The target was an ASCH domain-containing protein from an uncultured Desulfovibrio species.

Target sequence: MIYPVISIRQPWAALILLGLKDIENRSWPLPDAYVGVPILLHSSKASRFDPQSINREAHRRGMCILPCDARHVARTGCILGAIVFDGCQGNFGTPQSRWCDEDALFWWHIQEVTRLPQPIPASGHLRFWTFDLV

Starting binder sequence: KEEEIFEKMKKFLKNKNVSDGLIKKALKDVKRALKENGELDPEDVLELLAKYILYANEDIAKDKEAREKVLDEVEKFVKEILK

Every structure and binding outcome that follows came from computation, not experimental measurement.

## Design 1: A50R

A50R was predicted to be harmful for binding. Ala50, in the binder's third helix, had only grazed the target's Ser27, and with arginine there, no reliable complex emerged. Perhaps the long, charged side chain found too little room. The starting design remained the current lead.

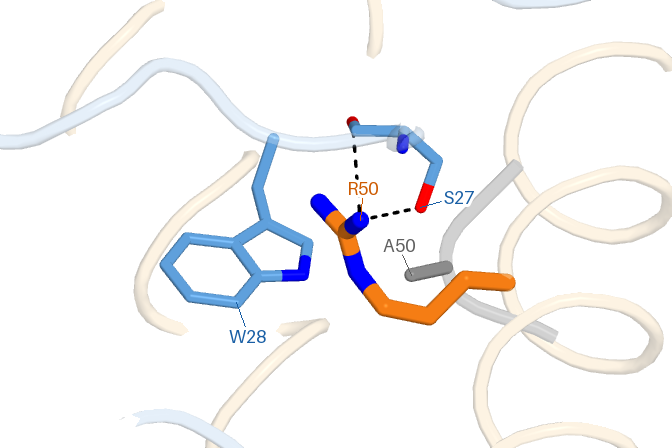
A50R beside target Ser27 and Trp28, with the old side chain gray, the new one orange and target residues blue. In every panel, a dashed line is a polar contact in that particular model; the discussion ignores those that don't recur across predictions.

## Design 2: K35I

Following K35I, the binder was predicted to bind about as strongly as before. This second-helix residue hydrogen-bonded to target Arg48 through its backbone, which isoleucine could do just as well. Elsewhere, binder Lys64 lost its salt bridge to target Asp32, at no apparent cost. The mutation was not kept.

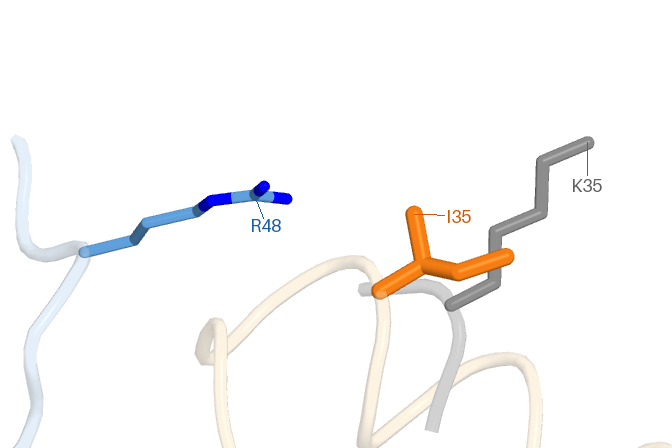
K35I with target Arg48.

## Design 3: E68M/L71E

E68M/L71E was predicted to leave the binder less able to bind. In its fifth helix, Glu68 had formed a salt bridge with target Arg127, while Leu71 had rested against target Trp28 and hydrogen-bonded to Arg127 through its backbone. The variant could not be placed with confidence and was dropped. Either the lost charge or the lost hydrophobic side chain could have been responsible.

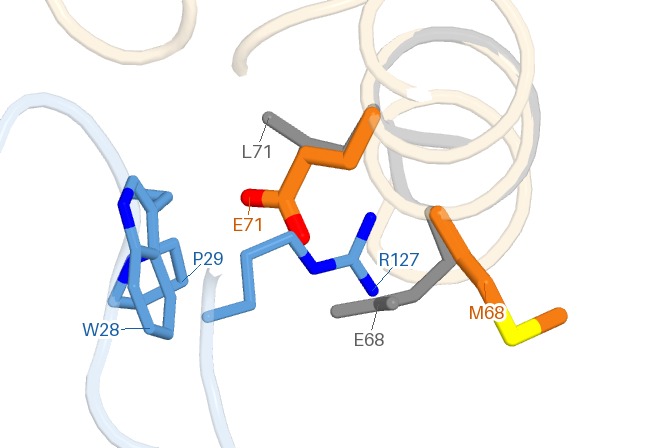
E68M/L71E laid onto the earlier design's pose, with target Trp28, Pro29 and Arg127.

## Design 4: E39V

With E39V, predicted affinity was essentially maintained. Glutamate and valine alike only brushed target Ser47 from this binder loop, so the charge apparently mattered little. The current lead stood.

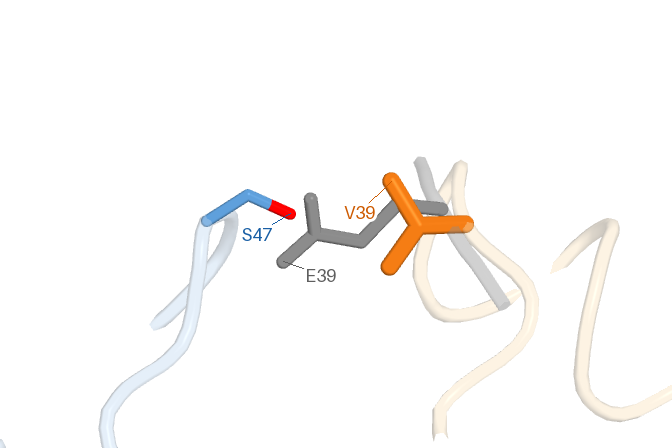
E39V near target Ser47.

## Design 5: P42I/Y55F

P42I/Y55F looked like a far worse binder than the current lead in the prediction. In the third helix, Pro42 had sat against target Leu126, and Tyr55 had contacted target Leu105 and hydrogen-bonded to the backbone of Asp103. The pair removed proline's rigidity and tyrosine's hydroxyl together, and with no dependable pose, neither could be singled out. Both were discarded.

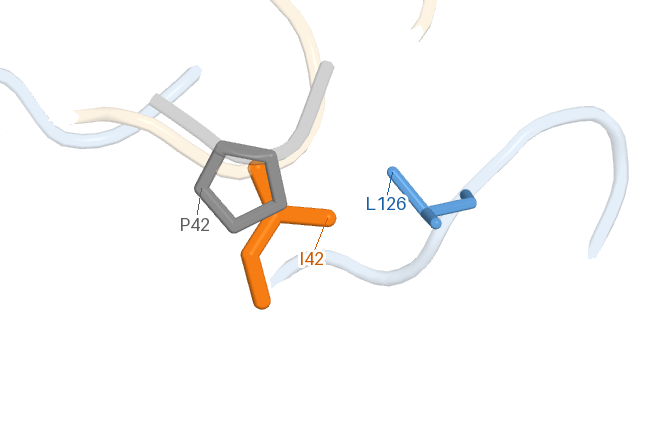
P42I with target Leu126.

## Design 6: N37K/E39T

N37K/E39T was computed to hurt binding and was set aside. Asn37, in the second helix, had hydrogen-bonded through its backbone to target Ser47, which binder Glu39 only skimmed. The new placement was uncertain. Adding a positive charge and removing a negative one near target Arg9 and Arg48 may have been unfavorable.

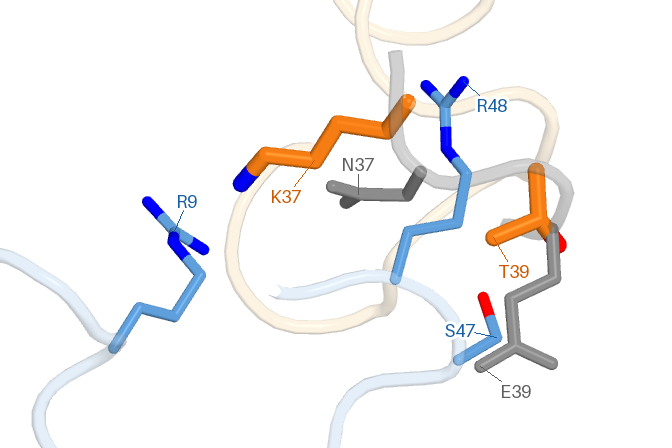
N37K/E39T with target Arg9, Ser47 and Arg48.

## Design 7: R67K/E75F

After R67K/E75F, the binder was expected to bind much more weakly. In the fifth helix, Arg67 had leaned on target Pro29, while Glu75 had lain against target Leu126 and paired with Arg127. No convincing complex was found, and the pair was dropped. Phenylalanine could not supply that salt bridge, a plausible cause, though the two mutations were not separated.

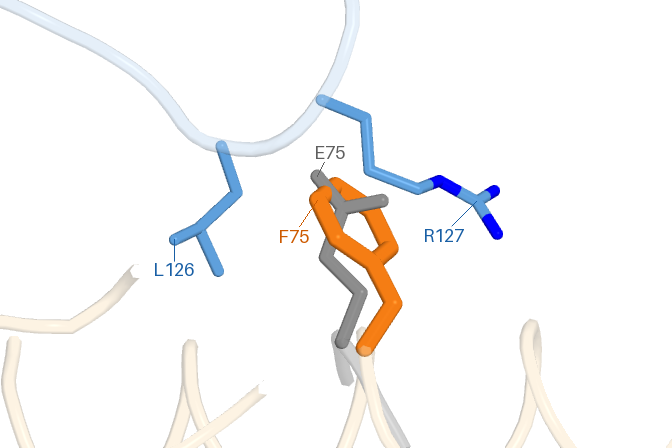
E75F with target Leu126 and Arg127.

## Design 8: A50V

A50V was predicted to leave the binder far better able to bind, and it became the current lead. Where alanine had hardly reached target Ser27, valine fitted against it. Recall the arginine at this position: the gap seemed to suit just a little more bulk.

The interface shifted elsewhere, too. Binder Glu36 gained a salt bridge to target Arg9, and the backbones of Asn37 and Gly38 made new hydrogen bonds to target Ser47. Meanwhile, binder Glu43, Lys64 and Arg67 let go of target Ser44, Asp32 and Pro29, respectively.

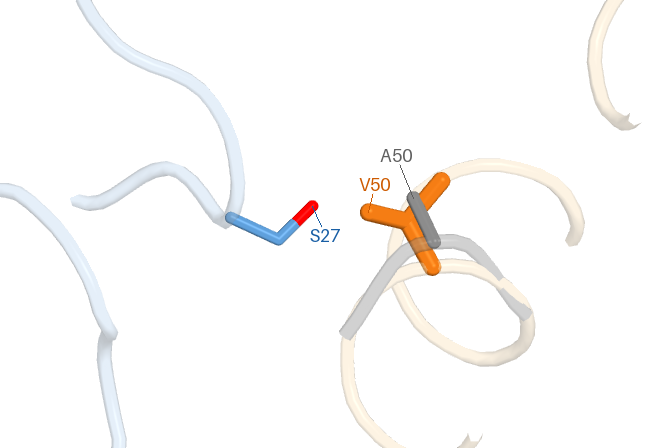
A50V with target Ser27.

## Design 9: E39V

With E39V on this new background, computed affinity again held about steady. Binder Glu39 had by now settled against target Lys45 and Ala46, hydrogen-bonding to the latter's backbone, whereas valine merely grazed Ser47. Contacts regained elsewhere, including binder Glu43 with target Ser44, may have compensated. The mutation was not kept.

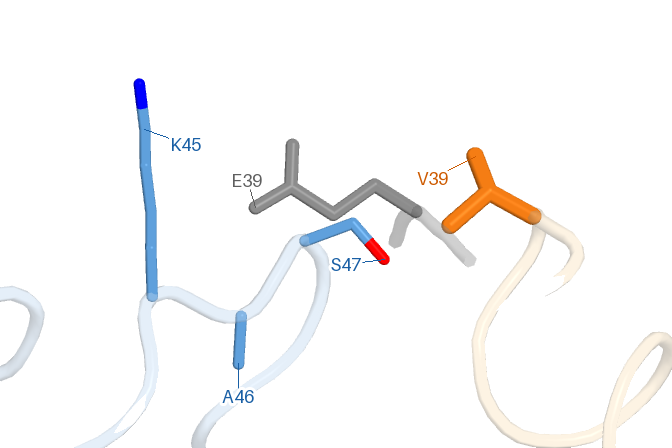
E39V with target Lys45, Ala46 and Ser47.

## Design 10: Y55I

Y55I looked like a better binder than the current lead in the prediction, and took its place. Isoleucine gave up tyrosine's hydrogen bond to the backbone of target Asp103 but stayed against Leu105, suggesting that a compact hydrophobic side chain was enough here. Binder Asp41, Glu43 and Lys64 regained links to target Arg9, Ser44 and Asp32, while Glu36 and Asn37 lost some of theirs, so the gain may not have been purely local.

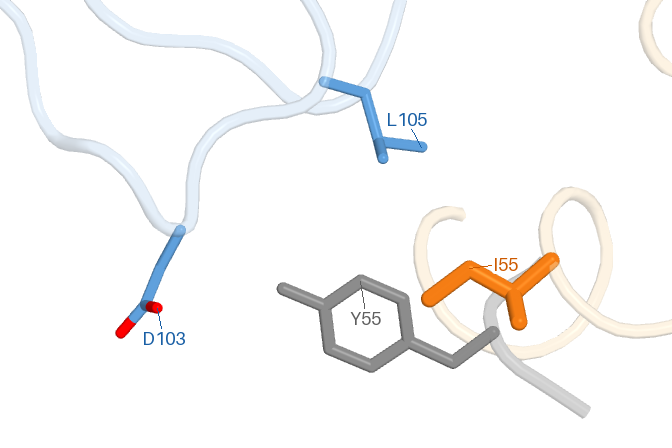
Y55I with target Asp103 and Leu105.

## Design 11: K51I

K51I was predicted to be very harmful for binding and was rejected. Lys51, in the third helix, had lain along target Leu105. Isoleucine touched both Leu105 and Ser27, but look at the binder's neighboring residues: Glu47 lost its backbone hydrogen bond to target Ser27, and Leu46 and Arg67 came away from target Arg127 and Pro29. A short, branched side chain may have disturbed how the helix sat.

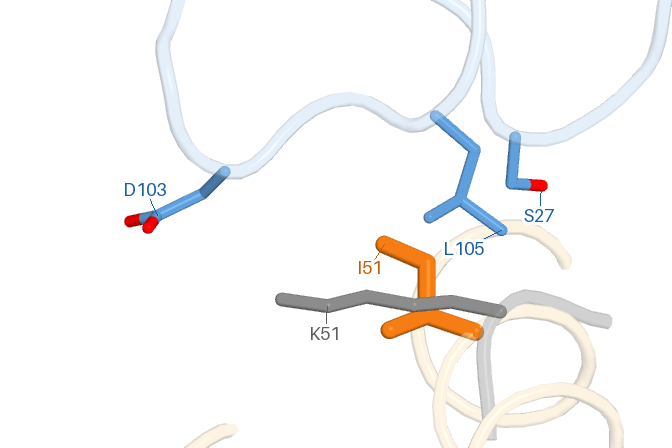
K51I with target Ser27, Asp103 and Leu105.

## Design 12: V50T/K79L

Following V50T/K79L, modelled binding was about as strong as before. Threonine, similar in shape to valine, still fitted against target Ser27. In the binder's fifth helix, Leu79 made fuller contact with target Leu126 than lysine had. Both mutations may have been neutral, or they may have cancelled out. Neither was carried forward.

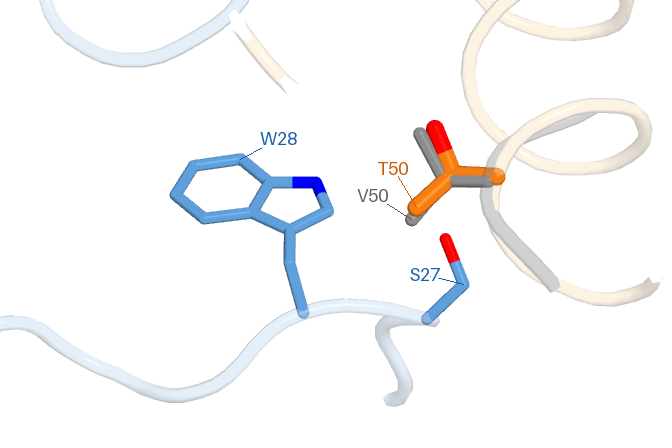
V50T with target Ser27 and Trp28.

## Design 13: G38D/E75I

G38D/E75I was predicted to leave the binder far less able to bind, and was dropped. In the binder's loop, Asp38 formed a salt bridge with target Arg48, which glycine had scarcely touched. Ile75 still contacted target Arg127 but lost glutamate's salt bridge to it and its contact with Leu126. Binder Leu46 also slipped off Arg127. Both designs that replaced Glu75 had now fared badly, though here the loss of glycine's flexibility could also have contributed.

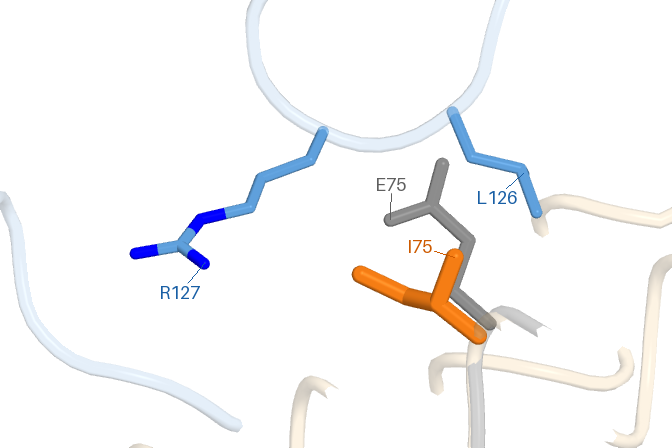
E75I with target Leu126 and Arg127.

## Design 14: L71T

With L71T, predicted affinity fell sharply, so leucine stayed. Binder Leu71 had nestled against target Trp28 and Arg127. Threonine touched both, but the backbone hydrogen bond to Arg127 disappeared, as did the bond from binder Glu43 to target Ser44. The smaller, more polar side chain probably filled this spot less well.

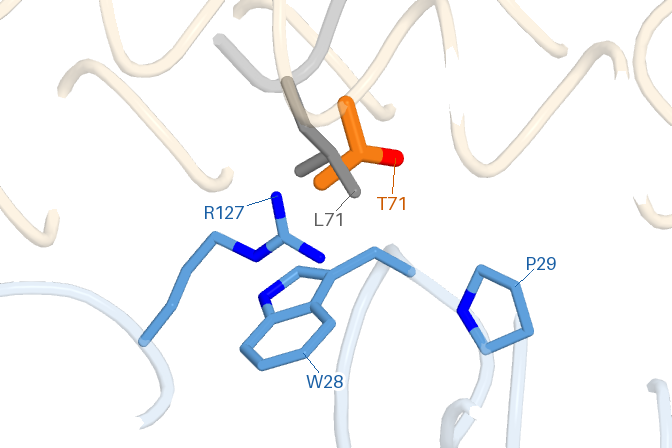
L71T with target Trp28, Pro29 and Arg127.

## Design 15: L71E

L71E, this time alone, looked like a far worse binder than the current lead in the prediction and was discarded. Glutamate kept contact with target Trp28 and formed a salt bridge to Arg127. But binder Glu68 lost its own bridge to that arginine, and Glu75 no longer lay against it. The new charge seemingly just traded one ion pair for another, while giving up leucine's hydrophobic surface.

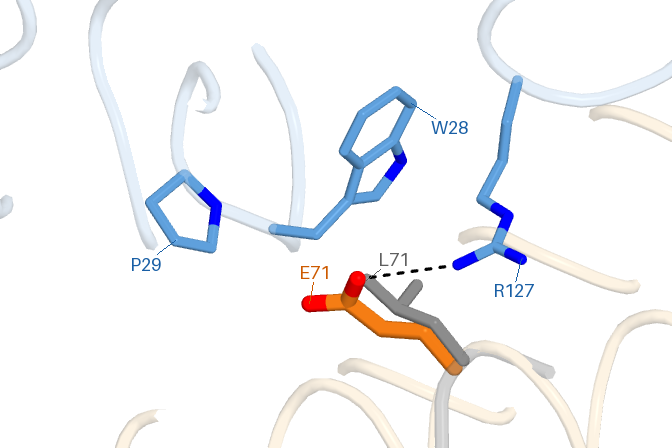
L71E with target Trp28, Pro29 and Arg127.

## Design 16: L71Y

L71Y was computed to damage binding severely, and the current lead stood. Tyrosine contacted target Trp28 and Pro29 but left Arg127, and the binder's polar contacts around target Arg9 and Ser47 rearranged. With smaller, charged and aromatic replacements all faring poorly, position 71 appeared to need both leucine's shape and its nonpolar character.

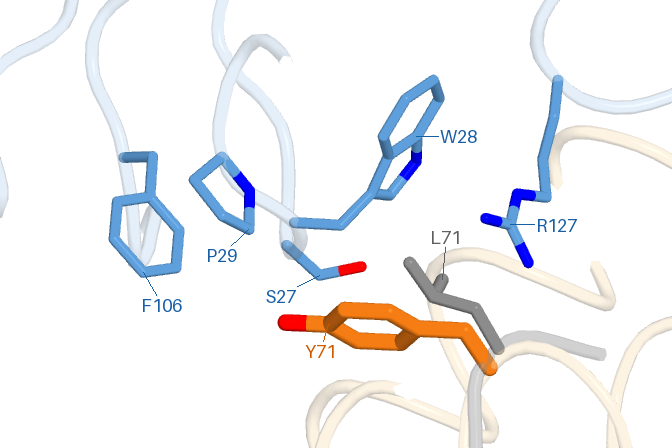
L71Y with target Ser27, Trp28, Pro29, Phe106 and Arg127.

## Design 17: K51D

Following K51D, the binder was predicted to bind far more weakly, and lysine was retained. Aspartate hardly reached target Leu105 or Ser27, and it put a negative charge near Asp103. New contacts elsewhere did not make up for the change. Taken with isoleucine, this suggested that binder position 51 benefited from lysine's reach, its positive charge, or both.

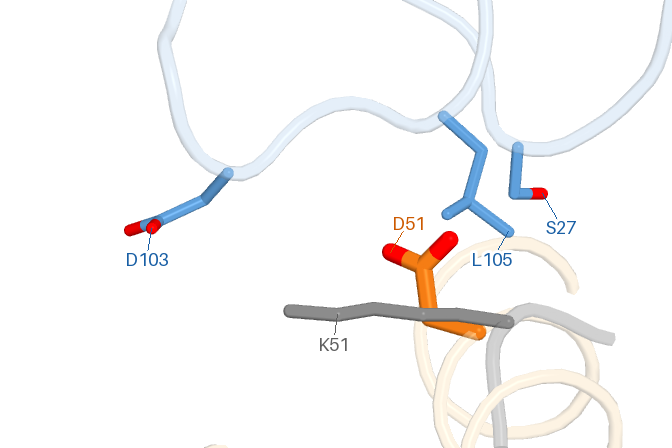
K51D with target Ser27, Asp103 and Leu105.

## Design 18: E43Q/R67I

E43Q/R67I was predicted to leave the binder better able to bind, and it became the current lead. In the third helix, Gln43 kept glutamate's hydrogen bond to target Ser44, lost its contact with Leu126 and added a hydrogen bond to the backbone of Ser7. An amide can donate hydrogen bonds, which a charged carboxylate cannot. Binder Ile67 rested on target Pro29 as arginine had, offering a nonpolar partner for that ring. Either mutation, or both, could have brought the gain.

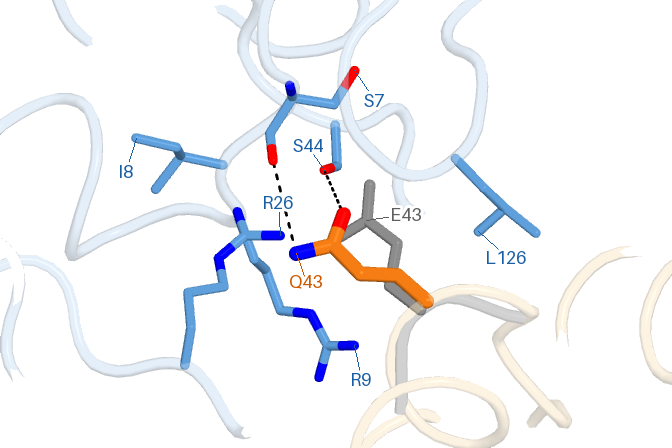
E43Q with target Ser7, Ile8, Arg9, Arg26, Ser44 and Leu126.

## Design 19: E39D

With E39D, expected affinity stayed about the same. Like glutamate, the shorter aspartate only brushed target Ser47. Binder Asn37 gained a backbone hydrogen bond to that serine without evident benefit, and the mutation was not kept.

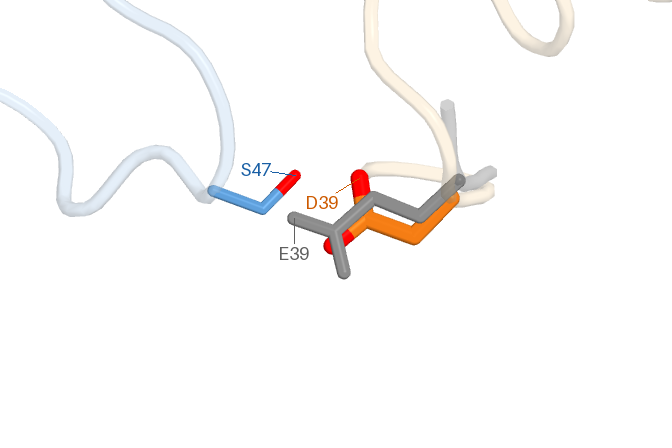
E39D near target Ser47.

## What the predictions favored

The best design was design 18, carrying E43Q/A50V/Y55I/R67I. Its interface was modelled with confidence, and it was predicted to bind far better than the starting design.

Final binder sequence: KEEEIFEKMKKFLKNKNVSDGLIKKALKDVKRALKENGELDPQDVLELLVKYILIANEDIAKDKEAIEKVLDEVEKFVKEILK

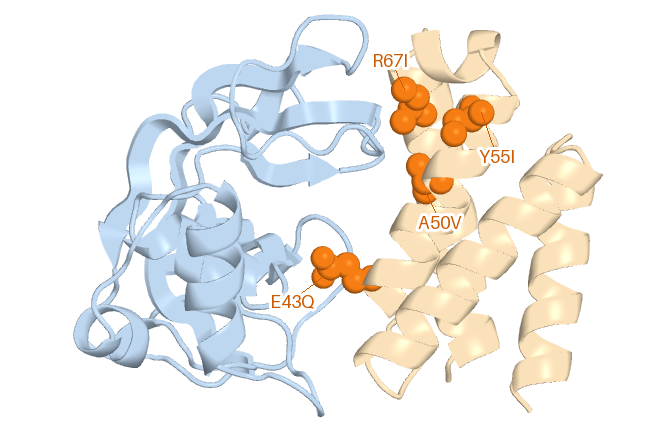
The whole final complex, with the target pale blue, the binder pale orange and side chains that differ from the start as orange spheres.

So what did this target want? The predictions favored acidic binder residues facing its arginines: Asp41 and Asp44 at Arg9, Glu47 at Arg26, and Glu68, Asp72 and Glu75 at Arg127. Glu47 also hydrogen-bonded to target Ser27 and Trp28, although its importance was never tested by mutation.

Among those charges, the predictions favored closely fitting side chains: leucine at binder position 71 against target Trp28 and Arg127, a small branched residue at 50 against Ser27, and Pro42 and Leu46 against Leu126. Near target Leu105, they preferred isoleucine to tyrosine at 55, and lysine at 51, which in the final model also hydrogen-bonded to the backbone of Asp103. Glutamine at 43, facing target Ser7 and Ser44, and isoleucine at 67, on Pro29, were favored as a pair. Binder positions 35 and 39 tolerated the single mutations tried.

The things to avoid, by these predictions, were arginine at 50, shorter side chains at 51, polar or aromatic replacements for Leu71 and, less certainly, hydrophobic replacements for Glu75. A new salt bridge was no guarantee of better predicted binding when it came at the expense of contacts already in place.